# Substitutions in a minibinder for clathrin heavy chain

The surface this binder covers is mostly helical, with exposed leucines, valines and other nonpolar side chains bordered by acidic residues and lysines. It belongs to a segment of clathrin heavy chain from Kingdonia uniflora. The 78-residue minibinder meets it with two helices.

Target sequence: MQNCKLIDLVVSSTTLAESKSRGQVVAAFKGFMAPDLPHKLIELLEKIVFQNPTFSGSFDLETLLLVTTFKVDVSRVMDYINRLDNFDGSDFGEIAVKAQLYEEALAVFKKFNLNVQAVNVLLYNIQSIKRVVKFAFLVEEDAVWSLLANAQHEAGMVDDAIELFMRLKPA

Starting binder: SKEALILALQIELASRYLEYMERGRGNRPVRRGILFAFHDYLDEFLEAAADPEEATEEGLREVIRKFDEAVAEIAREN

Computed backbone of the complex, before any changes:
């Protein structure tokens, strides 16, 4: 893809190559010229990313859509996290944490199997050891068990922590 | 109109992001830096554009210039 891809997509949408595309082109221009302009950019990007086969799966366009959505319309963030696959989970999990969108961060970290980062959000941002327990039994990873056991120990849940340390040590 | 100007400058900012990401292909620290810089400067842009009566072309172009400078710094550090 060339460096001015968004502008090139807008310009190419103004061509008279297809009658169906002409209607979409007019709608895109009206969207850019109407009030509520930031949401119109998201609507254009959504069409490009999901409905244009030429640009399907583009990492750069998917990340542009997602990062723009974090700033413009938080209500769409979770939907795009679930529908997009071509973005960096560690980077966008961090972006979501910085935006204090902890459920969205958790969803990103789970989607990309960043399970330690998911547990850290549950422990320190969401602050729910109960949800860490549920998650730990789902993923069954030693690093997650260790984090849970340490968190239980710090919270004074001594019997629960001892049981988990026993699980990690022997076998 | 002012709204058309704001939209055109927002598209320019997004286009510069896409250009920089392509230039940084294969260099994850640079691409990561560009993403976080864009995240910050898009927020500043939208804040500067939130009140059309106070928004100015020069103020919005200044945000774009800051993004460009941030990317240049990222490239020097990596």
């Amino acid at each position: 893809m060339q460096n001015c891809k968004l502008i090139d997509l807008v310009v190419s949408s103004t061509t008279l190559a297809e009658s169906k595309s002409r209607g979409q082109v007019v709608a895109a221009f009206k969207g850019f010229m109407a009030p509520d302009l930031p949401h119109k950019l998201i609507e254009l990007l959504e069409k490009i990313v999901f409905q244009n086969p030429t640009f399907s799966g583009s990492f750069d366009l998917e990340t542009l859509l997602l990062v723009t959505t974090f700033k413009v319309d938080v209500s769409r963030v979770m939907d795009y996290i679930n529908r997009l696959d071509n973005f960096d989970g560690s980077d966008f999990g961090e972006i979501a944490v910085k935006a204090q969108l902890y459920e969205e961060a958790l969803a990103v970290f789970k989607k990309f199997n960043l399970n330690v980062q998911a547990v850290n959000v549950l422990l320190y941002n969401i602050q729910s050891i109960k949800r860490v327990v549920k998650f730990a039994f789902l993923v069954e990873e030693d690093a997650v068990w260790s984090l849970l056991a340490n968190a239980q120990h710090e919270a004074g849940m001594v019997d629960d922590a001892i049981e988990l340390f026993m699980r990690l040590k022997p076998a | 109109s002012k709204e058309a100007l704001i939209l055109a400058l927002q598209i320019e900012l997004a286009s510069r992001y896409l250009e920089y990401m392509e230039r940084g292909r294969g260099n994850r620290p640079v691409r990561r830096g560009i993403l976080f810089a864009f995240h910050d400067y898009l927020d500043e842009f939208l804040e500067a554009a939130a009140d059309p009566e106070e928004a100015t072309e020069e103020g919005l172009r200044e945000v774009i210039r800051k993004f460009d400078e941030a990317v240049a710094e990222i490239a020097r550090e990596n």

All structures and changes in binding described here are predictions, not measurements. Each design makes a substitution in the working design, the best binder so far, and is compared with it.

## Leu18 to Thr

What happens when Leu18, in the binder's first helix, becomes Thr? Predicted binding is weaker. Leucine rests against the target's Asp60, Leu61 and Leu64, and the shorter, more polar threonine may cover them poorly. The variant cannot be placed reliably, so this explanation is tentative.

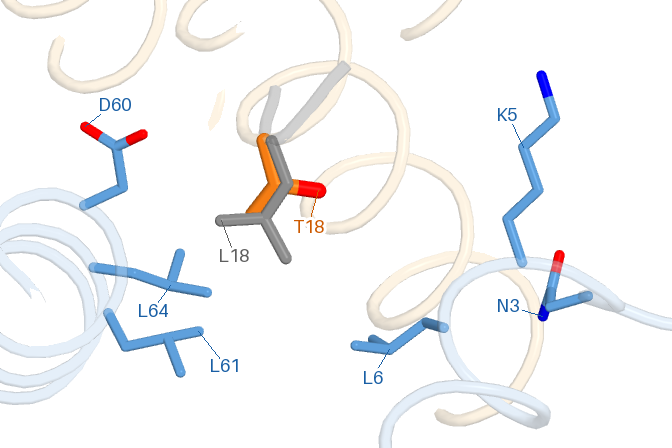
Leu18 to Thr near the target's Asp60, Leu61 and Leu64, with the old side chain gray, the new one orange and target residues blue. Each close-up shows one of several predicted models, with close polar atoms joined by dashes; the text follows the consensus of the predictions, so the two can differ.

## Leu18 to Phe

How does Phe fare at the same binder position? It underperforms in silico, again with an uncertain binding position. Since both a smaller and a larger side chain do worse, the patch around the target's Leu61 and Leu64 may suit leucine's particular size and shape.

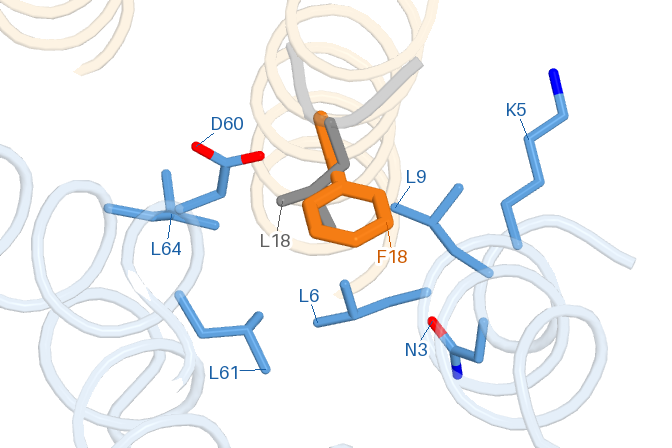
Leu18 to Phe, with the target's Asp60, Leu61 and Leu64 among the residues shown.

## Phe38 to Trp

What does replacing Phe38 with Trp do in the binder's second helix? The substitution is predicted to be neutral. Tryptophan keeps the contacts with the target's Leu64 and Val67 and adds a hydrogen bond to Thr68. Meanwhile, binder Leu35 parts from target Asp91 and Phe92, and binder Phe36 from Asp91, perhaps offsetting the gain. Phe38 stays.

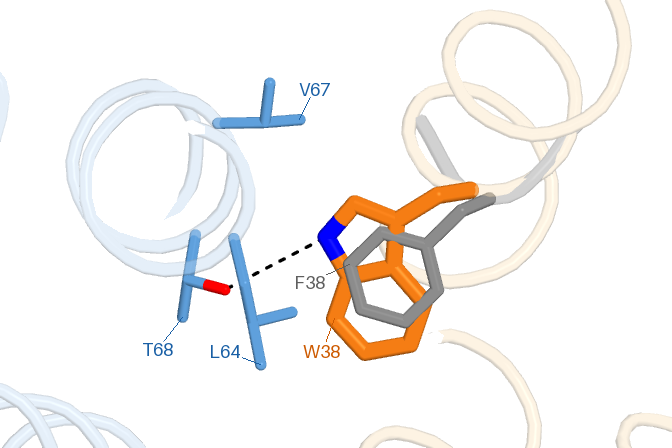
Phe38 to Trp by the target's Leu64, Val67 and Thr68, with the old binder overlaid on the new pose.

## His39 to Ala

What follows from shortening the binder's His39 to Ala? The modelled interaction gets much stronger. Histidine touches the target's Val67, Lys71 and Ile95, while alanine reaches only Ile95. Nearby, binder Leu35 trades target Val67 and Asp91 for Thr63, and binder Leu42 gains Val67. Binder Tyr17 loses its hydrogen bond to Thr63.

A bulky, polar ring may fit badly here, so that removing it lets the helix settle differently. Ala39 joins the working design.

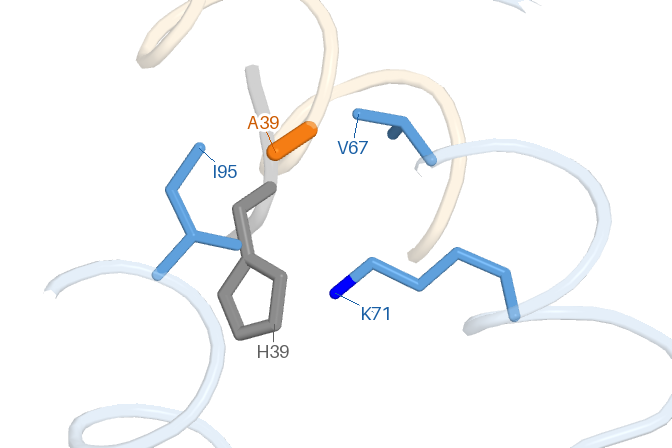
His39 to Ala, facing the target's Val67, Lys71 and Ile95.

## Met21 to Arg

How does the binder's first helix respond when Met21 becomes Arg? This is predicted to be deleterious. A packing contact with the target's Asp60 becomes a salt bridge, and binder Ala39 loses touch with target Ile95. Binder Arg31 already pairs with Asp60 in the starting design, so another positive charge may add little.

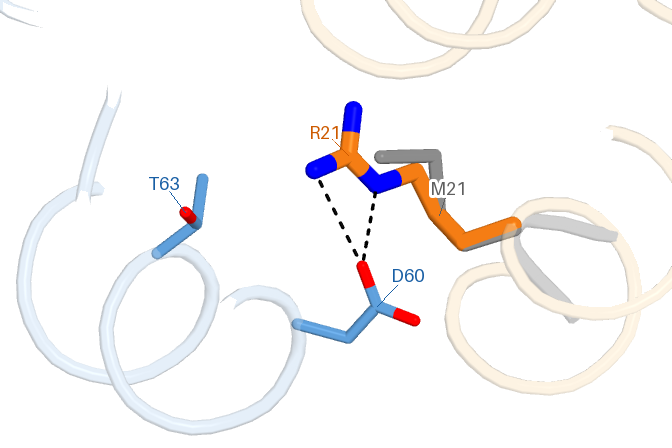
Met21 to Arg beside the target's Asp60 and Thr63, with the old binder superimposed on the new pose.

## Phe36 to Glu

What if Phe36, on the binder's second helix, becomes Glu? The change is expected to reduce affinity sharply. The ring lies against the target's Asp91, Glu94 and Ile95. Glutamate exchanges these contacts for a salt bridge to Lys98, and binder Ala39 also loses Ile95. The new ion pair probably cannot make up for lost packing and a negative charge near acidic target residues.

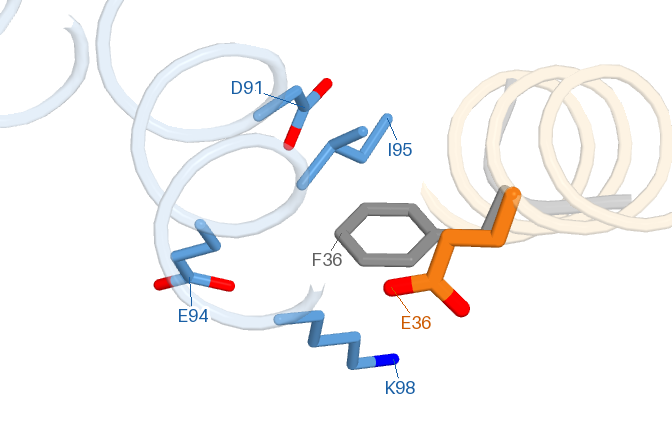
Phe36 to Glu among the target's Asp91, Glu94, Ile95 and Lys98.

## Arg28 to Ser

What is the effect of Ser in place of the binder's Arg28? The modelled interaction gets weaker. Arginine forms salt bridges with the target's Asp88 and Asp91, whereas serine makes no lasting contact. Binder Met21 also leaves target Asp60. This acidic edge seems to favor a long, positive side chain.

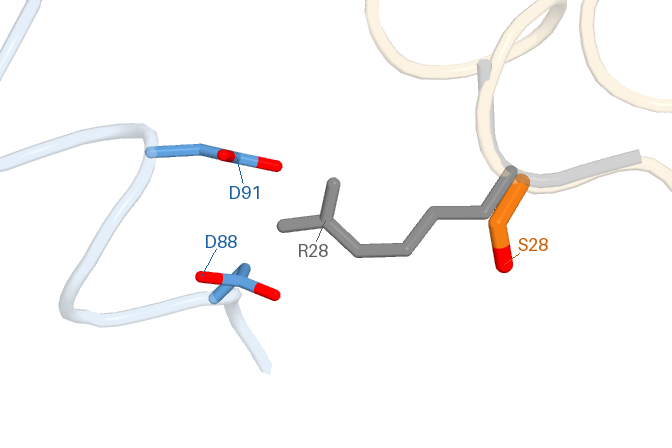
Arg28 to Ser opposite the target's Asp88 and Asp91.

## Arg32 to Met

One helical turn along, how does the binder fare with Arg32 changed to Met? Predicted binding is far weaker. Arginine lies along the target's Asp91 and forms salt bridges with both Asp91 and Glu94. Methionine is long but uncharged, which suggests that the charge matters, although the variant's position on the target is unresolved.

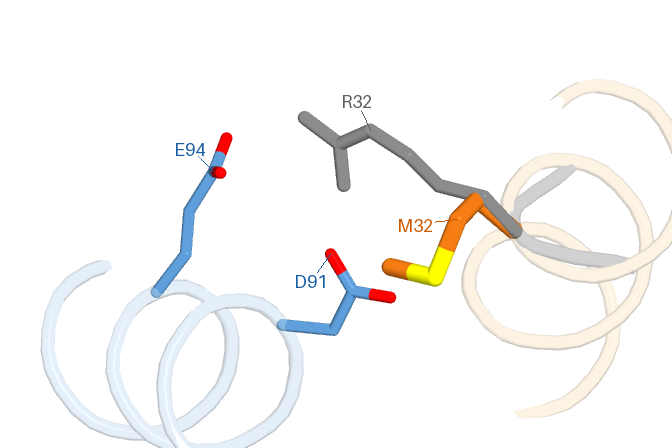
Arg32 to Met near the target's Asp91 and Glu94, with the variant placed on the earlier design's pose.

## Phe36 to Trp

What does Trp do in place of the binder's Phe36? It underperforms in silico. The larger ring keeps the target's Glu94 and Ile95 but loses Asp91, and binder Arg32 loses its salt bridge to Glu94. Tryptophan preserves more packing than glutamate does, which may explain the milder setback, but it seems to disturb its neighbor.

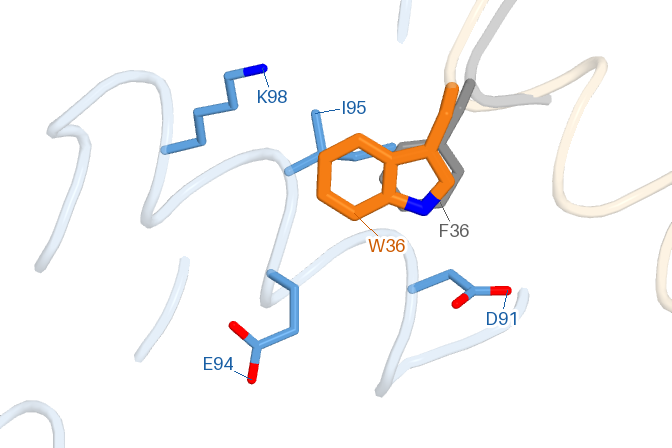
Phe36 to Trp, shown with the target's Asp91, Glu94, Ile95 and Lys98.

## Glu3 to Leu

What comes of changing Glu3, at the start of the binder's first helix, to Leu? The substitution is expected to reduce affinity. Both side chains touch the target's Leu37, so the contacts do not explain the result.

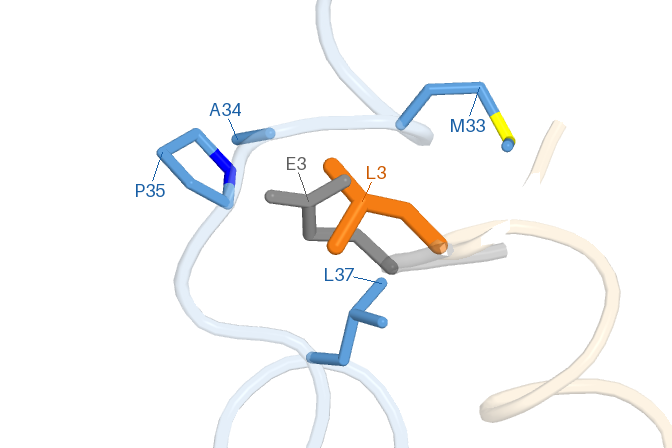
Glu3 to Leu near the target's Met33, Ala34, Pro35 and Leu37.

## Ala14 to Ile

What happens when Ala14, midway along that binder helix, becomes Ile? The effect is predicted to be strongly deleterious. Alanine sits against the target's Leu64, and isoleucine also reaches Leu41. Despite the added contact, the branched side chain may be too bulky for a spot where the helix approaches closely.

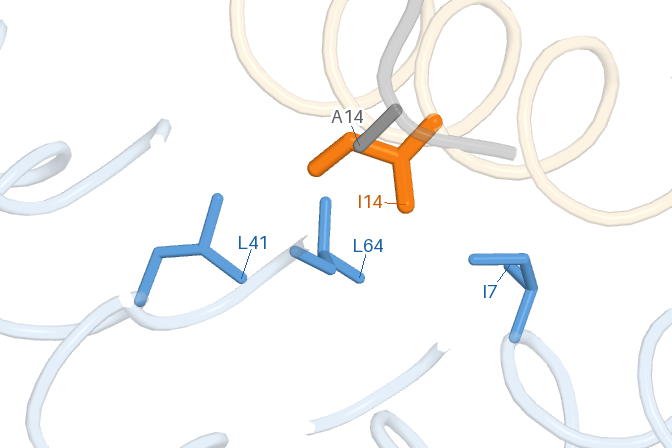
Ala14 to Ile beside the target's Ile7, Leu41 and Leu64.

## Leu7 to Met

How does Met compare with Leu7 in the binder's first helix? Predicted binding is essentially unchanged. Leucine contacts the target's Phe29 and Leu37, while methionine lies against Lys40 and Leu41. One patch of packing apparently replaces another, and Leu7 is kept.

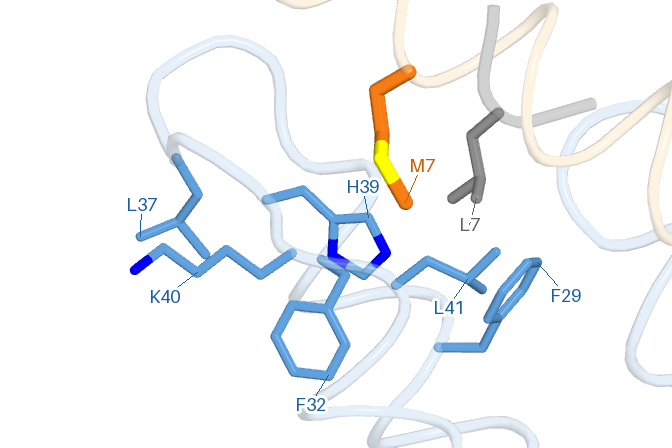
Leu7 to Met, with target residues including Phe29, Leu37, Lys40 and Leu41.

## Tyr17 to Phe

What does changing the binder's Tyr17 to Phe, removing a hydroxyl, do? This design outperforms the working design in silico by a wide margin. Tyrosine touches the target's Leu64, and phenylalanine packs against Thr63 as well. Binder Leu35 gains target Val67 and Phe92, while binder Ala39 loses Ile95 and binder Leu42 loses Val67.

The tyrosine's hydrogen bond to Thr63 is already absent in the working design, so dropping the hydroxyl may avoid burying an unpaired polar group. Phe17 is carried forward alongside Ala39.

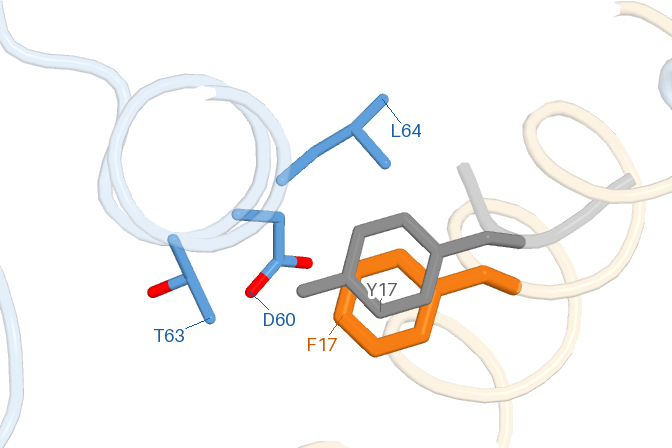
Tyr17 to Phe next to the target's Asp60, Thr63 and Leu64.

## Arg32 to Glu

What results from reversing the charge of the binder's Arg32 with Glu? The modelled interaction gets much weaker, and no dependable binding position emerges. Glutamate cannot reproduce arginine's salt bridges to the target's Asp91 and Glu94 and would probably repel them. As with methionine, losing the positive charge is the likely cause.

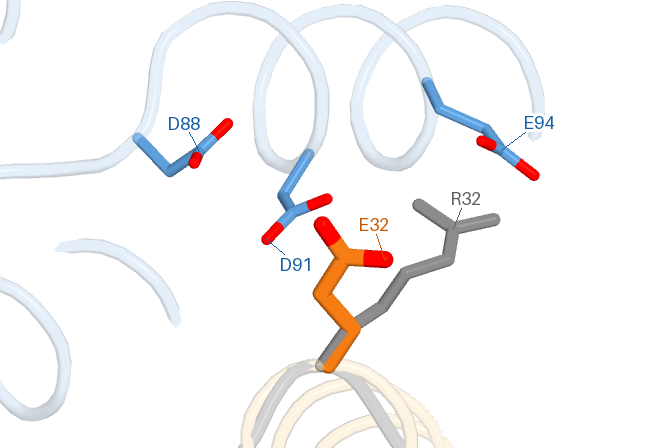
Arg32 to Glu by the target's Asp88, Asp91 and Glu94, with the variant overlaid on the earlier design's pose.

## Phe38 to Leu

How does the binder do with Phe38 changed to Leu? This is predicted to be neutral. Leucine only grazes the target's Leu64 and Val67, where the ring packs. Binder Leu7 gains target Lys40, and binder Phe17 loses Thr63. Together with the tryptophan result, this suggests that the position tolerates nonpolar side chains of different sizes. Phe38 remains.

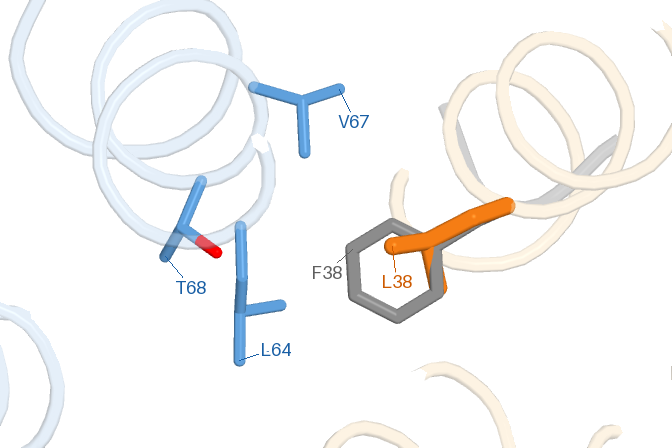
Phe38 to Leu facing the target's Leu64, Val67 and Thr68.

## The resulting binder

The best design combines His39 to Ala with Tyr17 to Phe. Its predicted binding is much stronger than the starting binder's, and its interface is modelled with confidence.

Final binder: SKEALILALQIELASRFLEYMERGRGNRPVRRGILFAFADYLDEFLEAAADPEEATEEGLREVIRKFDEAVAEIAREN

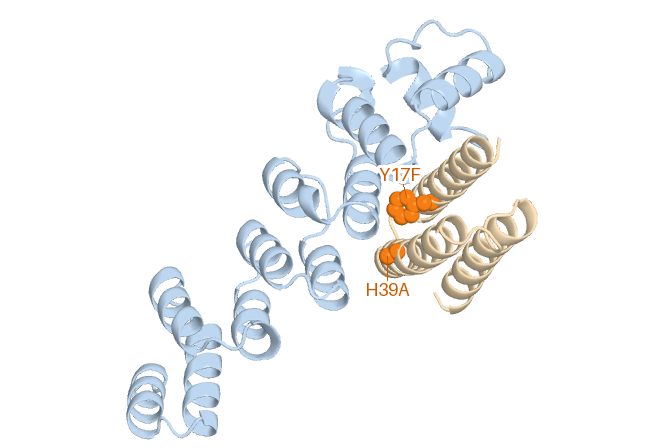
The whole final complex, with the target pale blue, the binder pale orange and the side chains that differ from the start as orange spheres.

## What this target wants from a binder

The predictions favor a closely fitted nonpolar center. Around the target's Leu64, that means a small binder residue at position 14, Phe at 17 and Leu at 18. On the second helix, Ala is preferred to His at 39, even though it ends up without a direct contact. Binder Leu35 and Leu42 extend the packing but are not varied here, while positions 7 and 38 accept the nonpolar alternatives tried.

At the target's acidic edge of Asp88, Asp91 and Glu94, the predictions favor the binder's Arg28 and especially Arg32, with Phe36 covering the adjacent Ile95.

They disfavor removing those positive charges, placing Glu at binder position 32 or 36, adding bulk at 14, 18 or 36, and using Thr at 18, Arg at 21 or Leu at 3. An added salt bridge, hydrogen bond or nonpolar contact does not by itself strengthen predicted binding, and both gains here come from making a side chain smaller and less polar.